# Editing a nanobody against UPF0102 protein A2083_08555

The target is UPF0102 protein A2083_08555, from unclassified Gemmatimonadota.

Target sequence: MLKSDPSTWTDPRHRAGVAAERLAAELLRREGYEVLEHRYRFHRHDVDLVARRGATVVFVEVKVRTGTAYGGAAQAITPRKRLELTRAASAWLQRHGRPEDGARFDVIAVDADRVEWLQSAFRPGWR

Starting nanobody, numbered sequentially rather than by an antibody scheme: QVQLQESGGGLVQPGGSLRLSCAASGTISNNLSMGWYRQAPGKERELVASIFNGVLKFYAESVEGRFTISRDNVKNTLYLQMNSLKPEDTAMYYCRDNLRGSWGQGTQVTVSS

The predicted pose of the binder on its target:
Amino acid sequence: MLKSDPSTWTDPRHRAGVAAERLAAELLRREGYEVLEHRYRFHRHDVDLVARRGATVVFVEVKVRTGTAYGGAAQAITPRKRLELTRAASAWLQRHGRPEDGARFDVIAVDADRVEWLQSAFRPGWR
Amino acid sequence: QVQLQESGGGLVQPGGSLRLSCAASGTISNNLSMGWYRQAPGKERELVASIFNGVLKFYAESVEGRFTISRDNVKNTLYLQMNSLKPEDTAMYYCRDNLRGSWGQGTQVTVSS
Repeated sequence: MLKSDPSTWTDPRHRAGVAAERLAAELLRREGYEVLEHRYRFHRHDVDLVARRGATVVFVEVKVRTGTAYGGAAQAITPRKRLELTRAASAWLQRHGRPEDGARFDVIAVDADRVEWLQSAFRPGWR
Repeated sequence: QVQLQESGGGLVQPGGSLRLSCAASGTISNNLSMGWYRQAPGKERELVASIFNGVLKFYAESVEGRFTISRDNVKNTLYLQMNSLKPEDTAMYYCRDNLRGSWGQGTQVTVSS
């Protein structure tokens, strides 16, 4: 069950975020991924979605447009966010990963009726 | 300084397997990001697989599910297990310390019937 708990349904910003994450999860499933986590928490950092297809585990940042136009999935993830995602992904893989699993970091940008998916948005350890 | 030496290349039939090794000398604690790259004649070097901090593994789409990168910290050796080899995997394979930009000399892999 990928629905958020009922206590979050009254906050418009939270409902928009939940709706966007649900749409992104449906896109991933349509493309053959199994969604493994919704809002995986590691210390103070959340990974919006964790999904797997074959030997690839994808850690997804979902971006939401709500009443403000801005760039799509191609917008850069900040260095701080990259570090946070890297730490959370390492923790997830150490606890739940298989020896053959590779990692990928994606961004899915959602507005009203459009979804843009940037695969391999970054890799840690490069300049 | 890191010095890198690849081995394990050779001639193999389609569907076969090889394991490449890359022996690294020097300060092991500074090898946070290492990778395997390949270059076919007349083409640019391309990333095949990389490993960050011993845990995060990244693969080119063309080798996903067939190749596995791993590192033995005791031996200071990077490995590439290559299964289900295809003719398009034919290339010179290079080990790289991605943090320092250091390259090995390369080992040839040839996949042909």

Every structure and every verdict on binding here comes from prediction, not measurement.

## Round 1: S33M

The binder's Ser33, in CDR1, rests against the target's Gly125. What does a long methionine do here?

It ranks far lower than the starting design, which remains the baseline. The variant cannot be placed reliably on the target, perhaps because there is little room so close to the target's backbone.

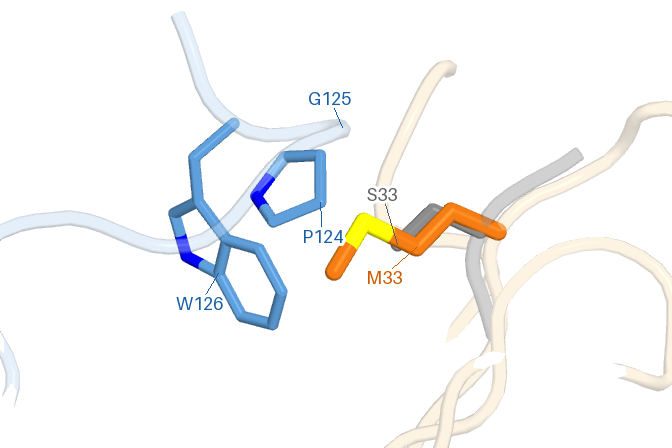
S33M laid onto the earlier pose, with the old side chain gray, the new one orange and the target's Pro124, Gly125 and Trp126 blue. Throughout, dashed lines are the polar contacts of just the one model drawn; only those that persist from model to model count as bonds in the text.

## Round 2: L56K

In CDR2, Leu56 touches the target's Ala89 and Phe105. Can lysine take its place?

The edit is predicted to be strongly deleterious and is dropped. No dependable binding geometry emerges. A likely cause is the cost of burying a charge among nonpolar neighbors.

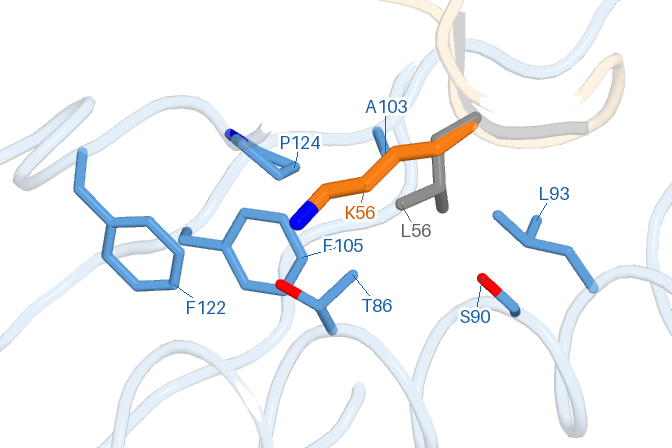
L56K laid onto the earlier pose, near the target's Leu93, Phe105 and Pro124.

## Round 3: V55M

Next door in CDR2, Val55 meets the target's helical residue Gln94. How does methionine compare?

It ranks far lower, so valine stays. The modelled complex is too uncertain to supply contacts, but a compact side chain may fit against the helix better than a long, flexible one.

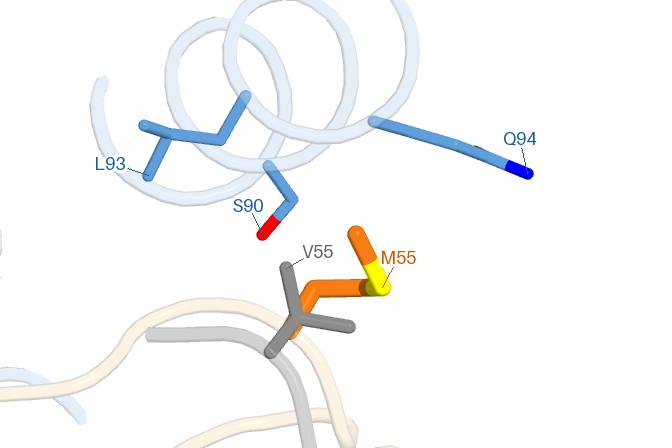
V55M with the target's Ser90, Leu93 and Gln94.

## Round 4: F58D

Phe58 of CDR2 lies against the target's Ala103, Phe105, Arg123 and Pro124. What happens with a negatively charged aspartate beside that arginine?

The edit is predicted to destabilize the complex severely and is discarded. There is no trustworthy pose to inspect. Any charge attraction apparently fails to make up for losing the ring's broad surface.

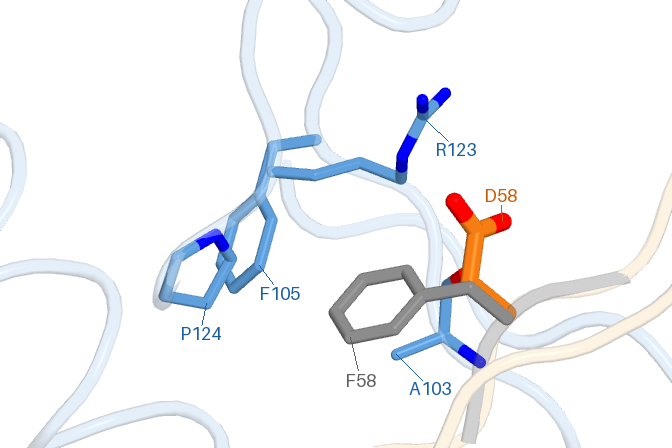
F58D laid onto the earlier pose, with the target's Ala103, Phe105, Arg123 and Pro124.

## Round 5: K57I

CDR2's Lys57 hydrogen-bonds to the backbone of the target's Pro99, while its own backbone bonds to that of the target's Ala103. Does isoleucine suit this position?

The variant ranks far below the baseline, and lysine is retained. Its placement is unresolved, but isoleucine's side chain cannot donate a hydrogen bond, which plausibly costs the link to Pro99.

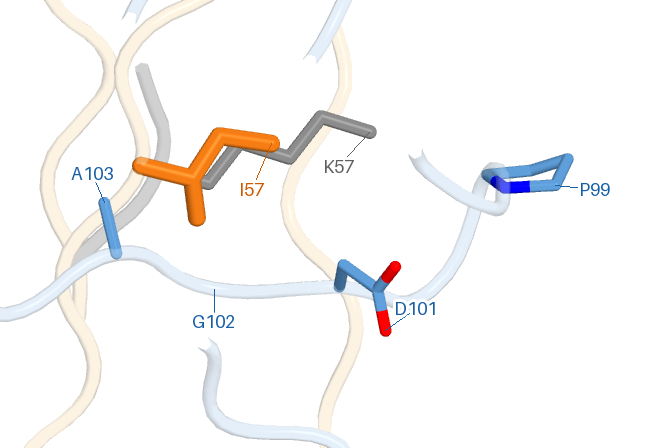
K57I laid onto the earlier pose, with the target's Pro99, Asp101, Gly102 and Ala103.

## Round 6: R96I

Arg96, in CDR3, only grazes the target's Trp126. What comes of trading it for isoleucine?

This design ranks higher and becomes the baseline. Ile96 now presses against Trp126. The binder's Ser33, Val55 and Leu56 also gain contacts with the target's Trp126, Leu93 and Pro124, respectively. A nonpolar side chain probably completes the surface around the tryptophan better than the charged arginine does.

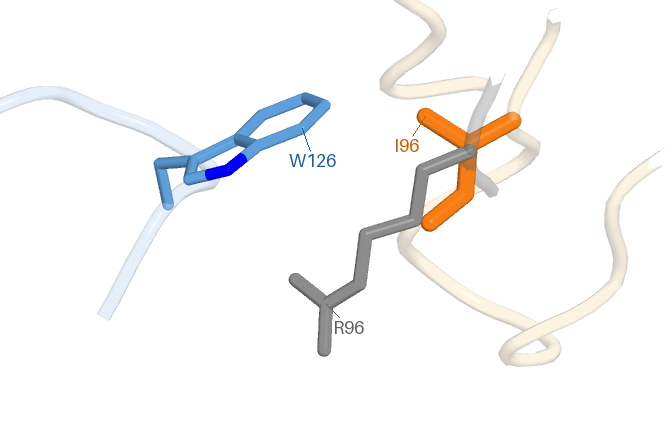
R96I beside the target's Trp126.

## Round 7: F58K

In the new baseline, the binder's Phe58 leans on the target's Arg123. Could lysine serve there?

The prediction is strongly deleterious, so phenylalanine stays. No credible arrangement of the complex is found. Lysine removes the flat ring and brings a positive charge near the arginine, and both may contribute.

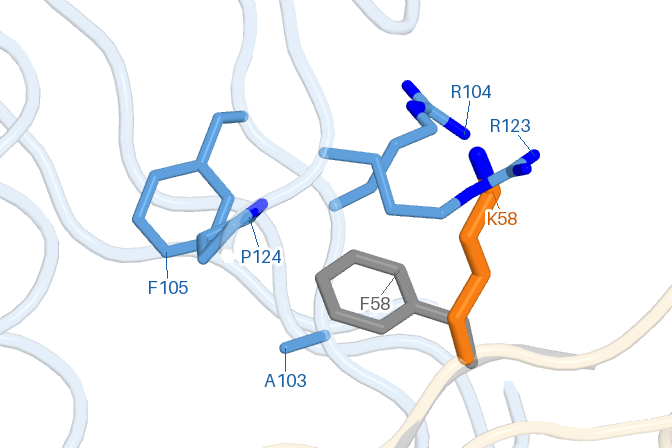
F58K laid onto the earlier pose, near the target's Arg104, Phe105 and Arg123.

## Round 8: S33N

The binder's Ser33 now hydrogen-bonds to the backbone of the target's Gly125 and touches both that residue and Trp126. How does asparagine, also polar, fare?

It ranks lower and is set aside. Asn33 keeps the bond and the contact with Gly125 but loses Trp126. The larger amide may fit this spot less comfortably than a hydroxyl.

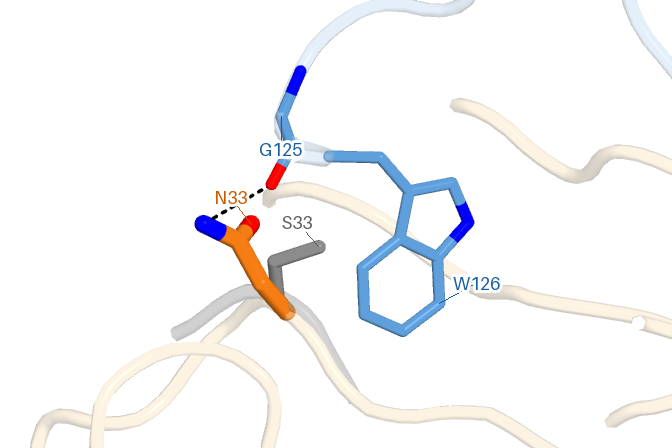
S33N with the target's Gly125 and Trp126.

## Round 9: F58Y

Tyrosine adds a hydroxyl to the binder's Phe58, the ring lying against the target's Arg123. Does that matter?

The edit is predicted to be neutral, and the baseline is unchanged. Tyr58 makes the same contact with Arg123, suggesting that the ring does the work and the hydroxyl adds little.

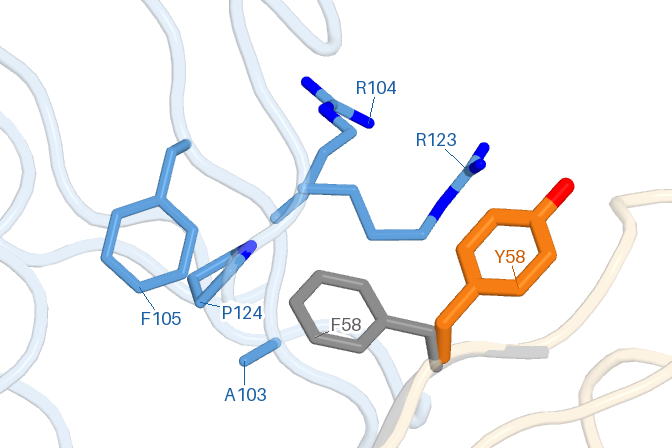
F58Y among the target's Ala103, Phe105, Arg123 and Pro124.

## Round 10: K57Y

The binder's Lys57 still bonds to the target's backbone at Pro99 and Ala103. Can tyrosine, another hydrogen-bond donor, stand in?

It ranks far lower and is not kept. The model cannot settle on a reliable complex. Taken with K57I, this suggests that lysine's flexible reach and charged tip suit the target loop in a way neither replacement matches.

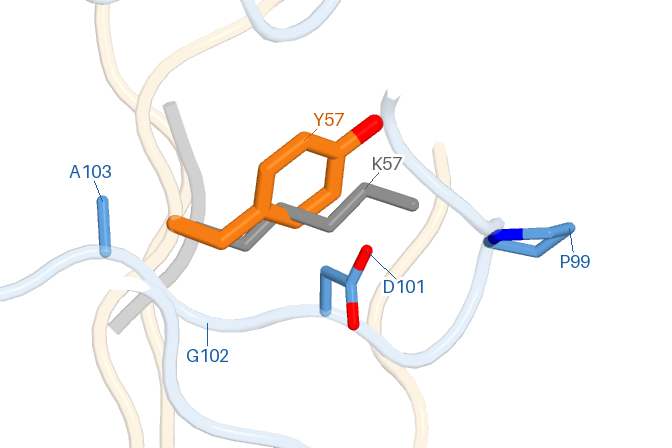
K57Y laid onto the earlier pose, with the target's Pro99, Asp101, Gly102 and Ala103.

## Round 11: Y59F

Tyr59 in CDR2 touches the target's Gly102. What follows from removing its hydroxyl?

The edit is predicted to stabilize the complex, and it joins R96I in the baseline. Phe59 contacts the target's Asp101 as well as Gly102, and the binder's framework residue Thr68 meets the target's Glu100. Without the hydroxyl, this loop may settle closer to the nanobody.

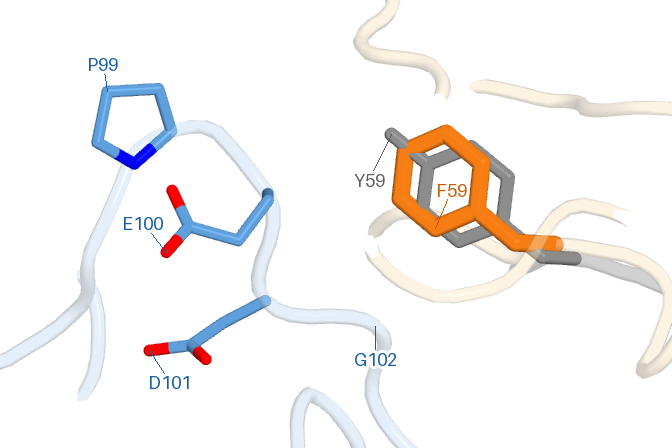
Y59F alongside the target's Pro99, Glu100, Asp101 and Gly102.

## Round 12: F58H

What if the binder's Phe58, still against the target's Arg123, becomes histidine, a smaller and more polar ring?

The two designs rank about level, so Phe58 remains. His58 preserves the contact and adds a hydrogen bond to Arg123, with no evident net benefit. A flat aromatic face seems to be what the tolerated residues share.

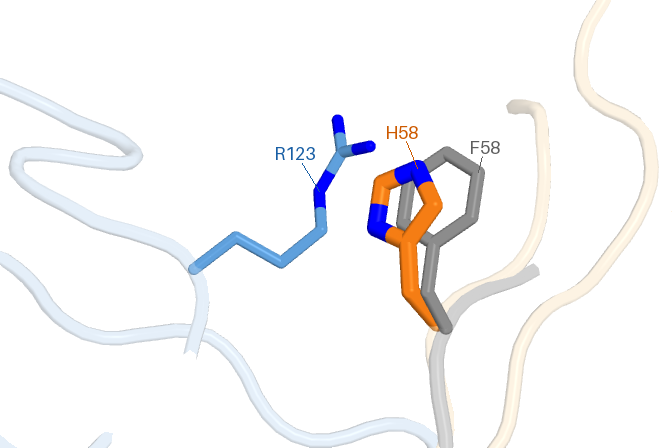
F58H next to the target's Arg123.

## Round 13: I96F

The binder's Ile96 sits against the target's Trp126. How does a larger, aromatic phenylalanine do?

It is predicted to be beneficial, and the baseline now carries Phe96 with Phe59. The new ring still contacts Trp126, while the binder's Ser33 loses its packing against the target's Gly125 but keeps the hydrogen bond. These contacts alone do not explain the gain, though a ring may offer tryptophan a broader surface.

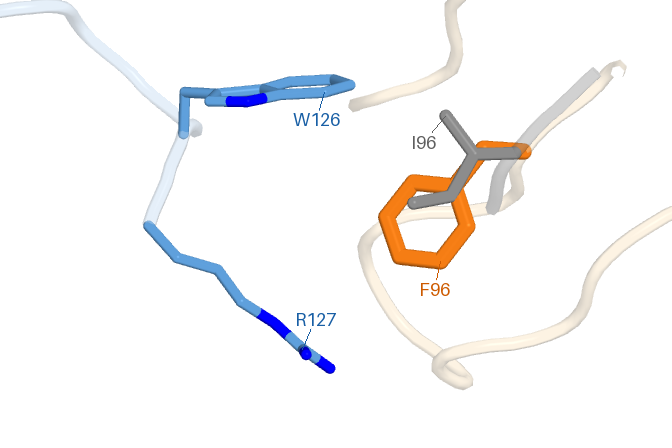
I96F with the target's Trp126 and Arg127.

## Round 14: F52W

Phe52 of CDR2 nestles against the target's Thr86, Pro124 and Gly125. What is the effect of enlarging it to tryptophan?

The design ranks far lower and is dropped. Yet Trp52 keeps the same partners, the binder's Tyr37 gains a hydrogen bond to the target's Trp126, and the binder's Leu47 and Phe58 reach the target's Arg123 and Ala103, respectively. The contacts leave the fall unexplained, although strain from the bigger ring is possible.

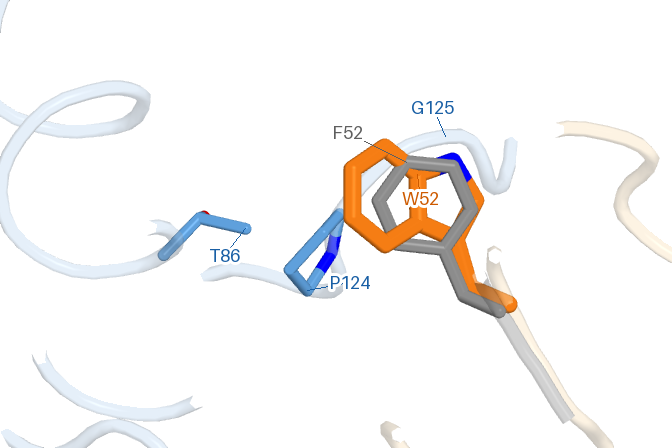
F52W with the target's Thr86, Pro124 and Gly125.

## Round 15: S33N

With Phe96 in place, the binder's Ser33 bonds to the backbone of the target's Gly125 and touches Trp126. Does asparagine behave differently in this setting?

Again it is predicted to be deleterious, and serine stays. This time Asn33 retains both interactions, and the binder's Tyr37 gains a hydrogen bond to Trp126. The contact lost in round 8 therefore cannot account for both results. A preference for small size would fit these and S33M.

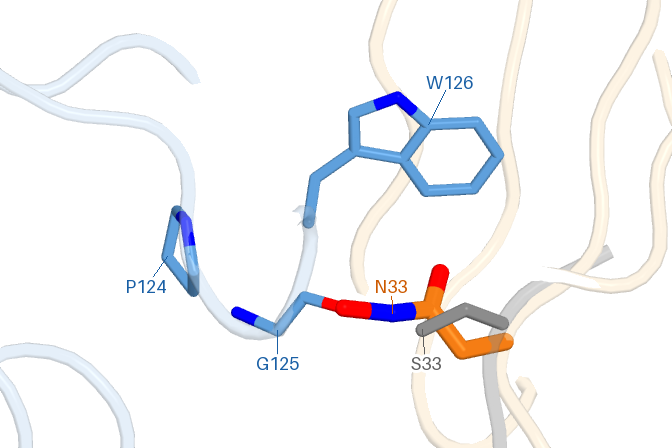
S33N near the target's Pro124, Gly125 and Trp126.

## Round 16: F52I

The binder's Phe52 spans the target's helical Thr86 and loop residues Pro124 and Gly125. Can nonpolar, branched isoleucine do that job?

The edit is predicted to destabilize the complex and is left behind. Ile52 gives up those partners for the target's Trp126. The binder's Ser33 loses its bond to Gly125 and its contact with Trp126, while the binder's Tyr37 trades packing against Trp126 for a hydrogen bond. The ring probably helps hold this target loop in position.

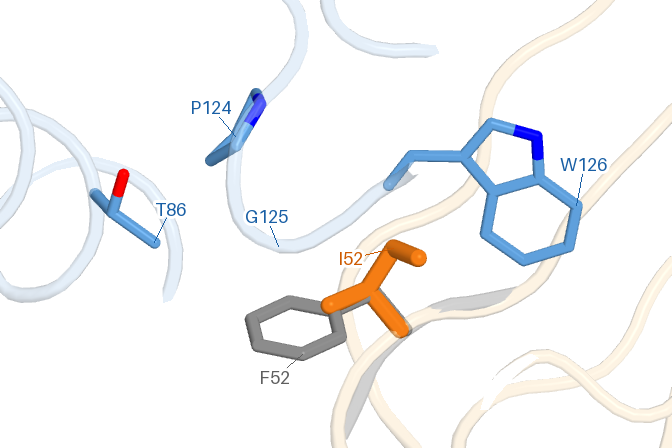
F52I with the target's Thr86, Pro124, Gly125 and Trp126.

## Round 17: F52Y

How about adding a hydroxyl to the binder's Phe52, where it meets the target's Thr86, Pro124 and Gly125?

Tyrosine is predicted to be neutral, so the baseline keeps phenylalanine. Tyr52 touches the same residues. Set beside tryptophan and isoleucine, it points to a preference for a single six-membered ring.

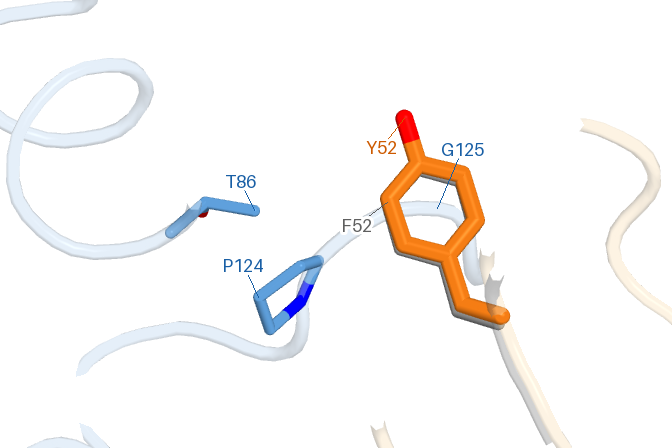
F52Y with the target's Thr86, Pro124 and Gly125.

## Round 18: L56W

The binder's Leu56 now contacts the target's Ala89 and Pro124. What does tryptophan's larger hydrophobic surface bring?

The variant ranks far lower, and leucine is kept. Its position on the target is too uncertain to interpret. Together with L56K, the result suggests a nonpolar site with limited room.

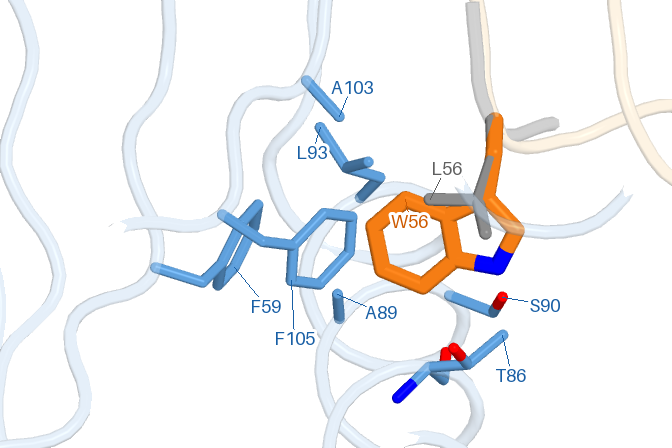
L56W laid onto the earlier pose, near the target's Thr86, Ala89, Leu93 and Phe105.

## The final design: Y59F and R96F

The best design carries Y59F and R96F, the latter reached by way of isoleucine. It ranks far higher than the start, and its interface is predicted with moderate confidence.

Final sequence: QVQLQESGGGLVQPGGSLRLSCAASGTISNNLSMGWYRQAPGKERELVASIFNGVLKFFAESVEGRFTISRDNVKNTLYLQMNSLKPEDTAMYYCFDNLRGSWGQGTQVTVSS

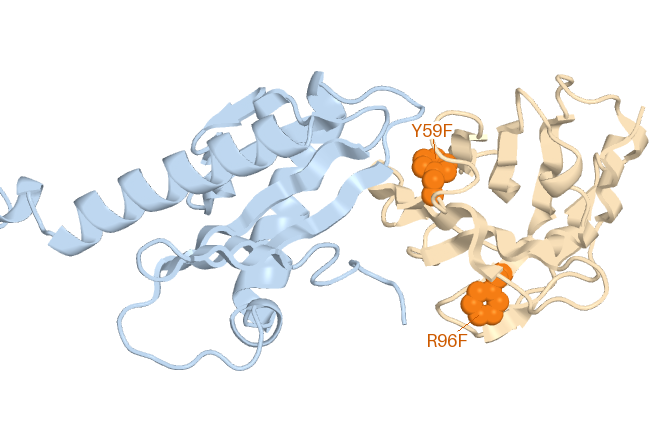
The final complex, with the target pale blue, the binder pale orange and the side chains changed by Y59F and R96F as orange spheres.

## What this target wants from a binder

The predictions favor a binder that surrounds the target's Trp126, here with Ser33, Tyr37, Leu47, Ser50, Phe96 and Asn98. Binder position 96 does best with a hydrophobic side chain: phenylalanine ranks above isoleucine, and isoleucine above arginine. Position 33 favors a small serine, bonded to the backbone of the target's Gly125, over asparagine or methionine.

CDR2 carries much of the remaining modelled interface. Position 52 favors phenylalanine or tyrosine, and position 58 a flat ring against the target's Arg123, whether phenylalanine, tyrosine or histidine. Valine at 55 and leucine at 56 suit the target's helix. Lysine at 57 reaches the backbone of the target's Pro99, and phenylalanine is preferred to tyrosine at 59, beside the same loop.

The predictions argue against lysine at 56, either charge at 58, longer or bulkier replacements such as Met55, Trp52 and Trp56, and giving up Lys57 or the ring at 52. Extra contacts do not by themselves raise a design's rank, and matching each side chain's size and shape to its site appears to matter more.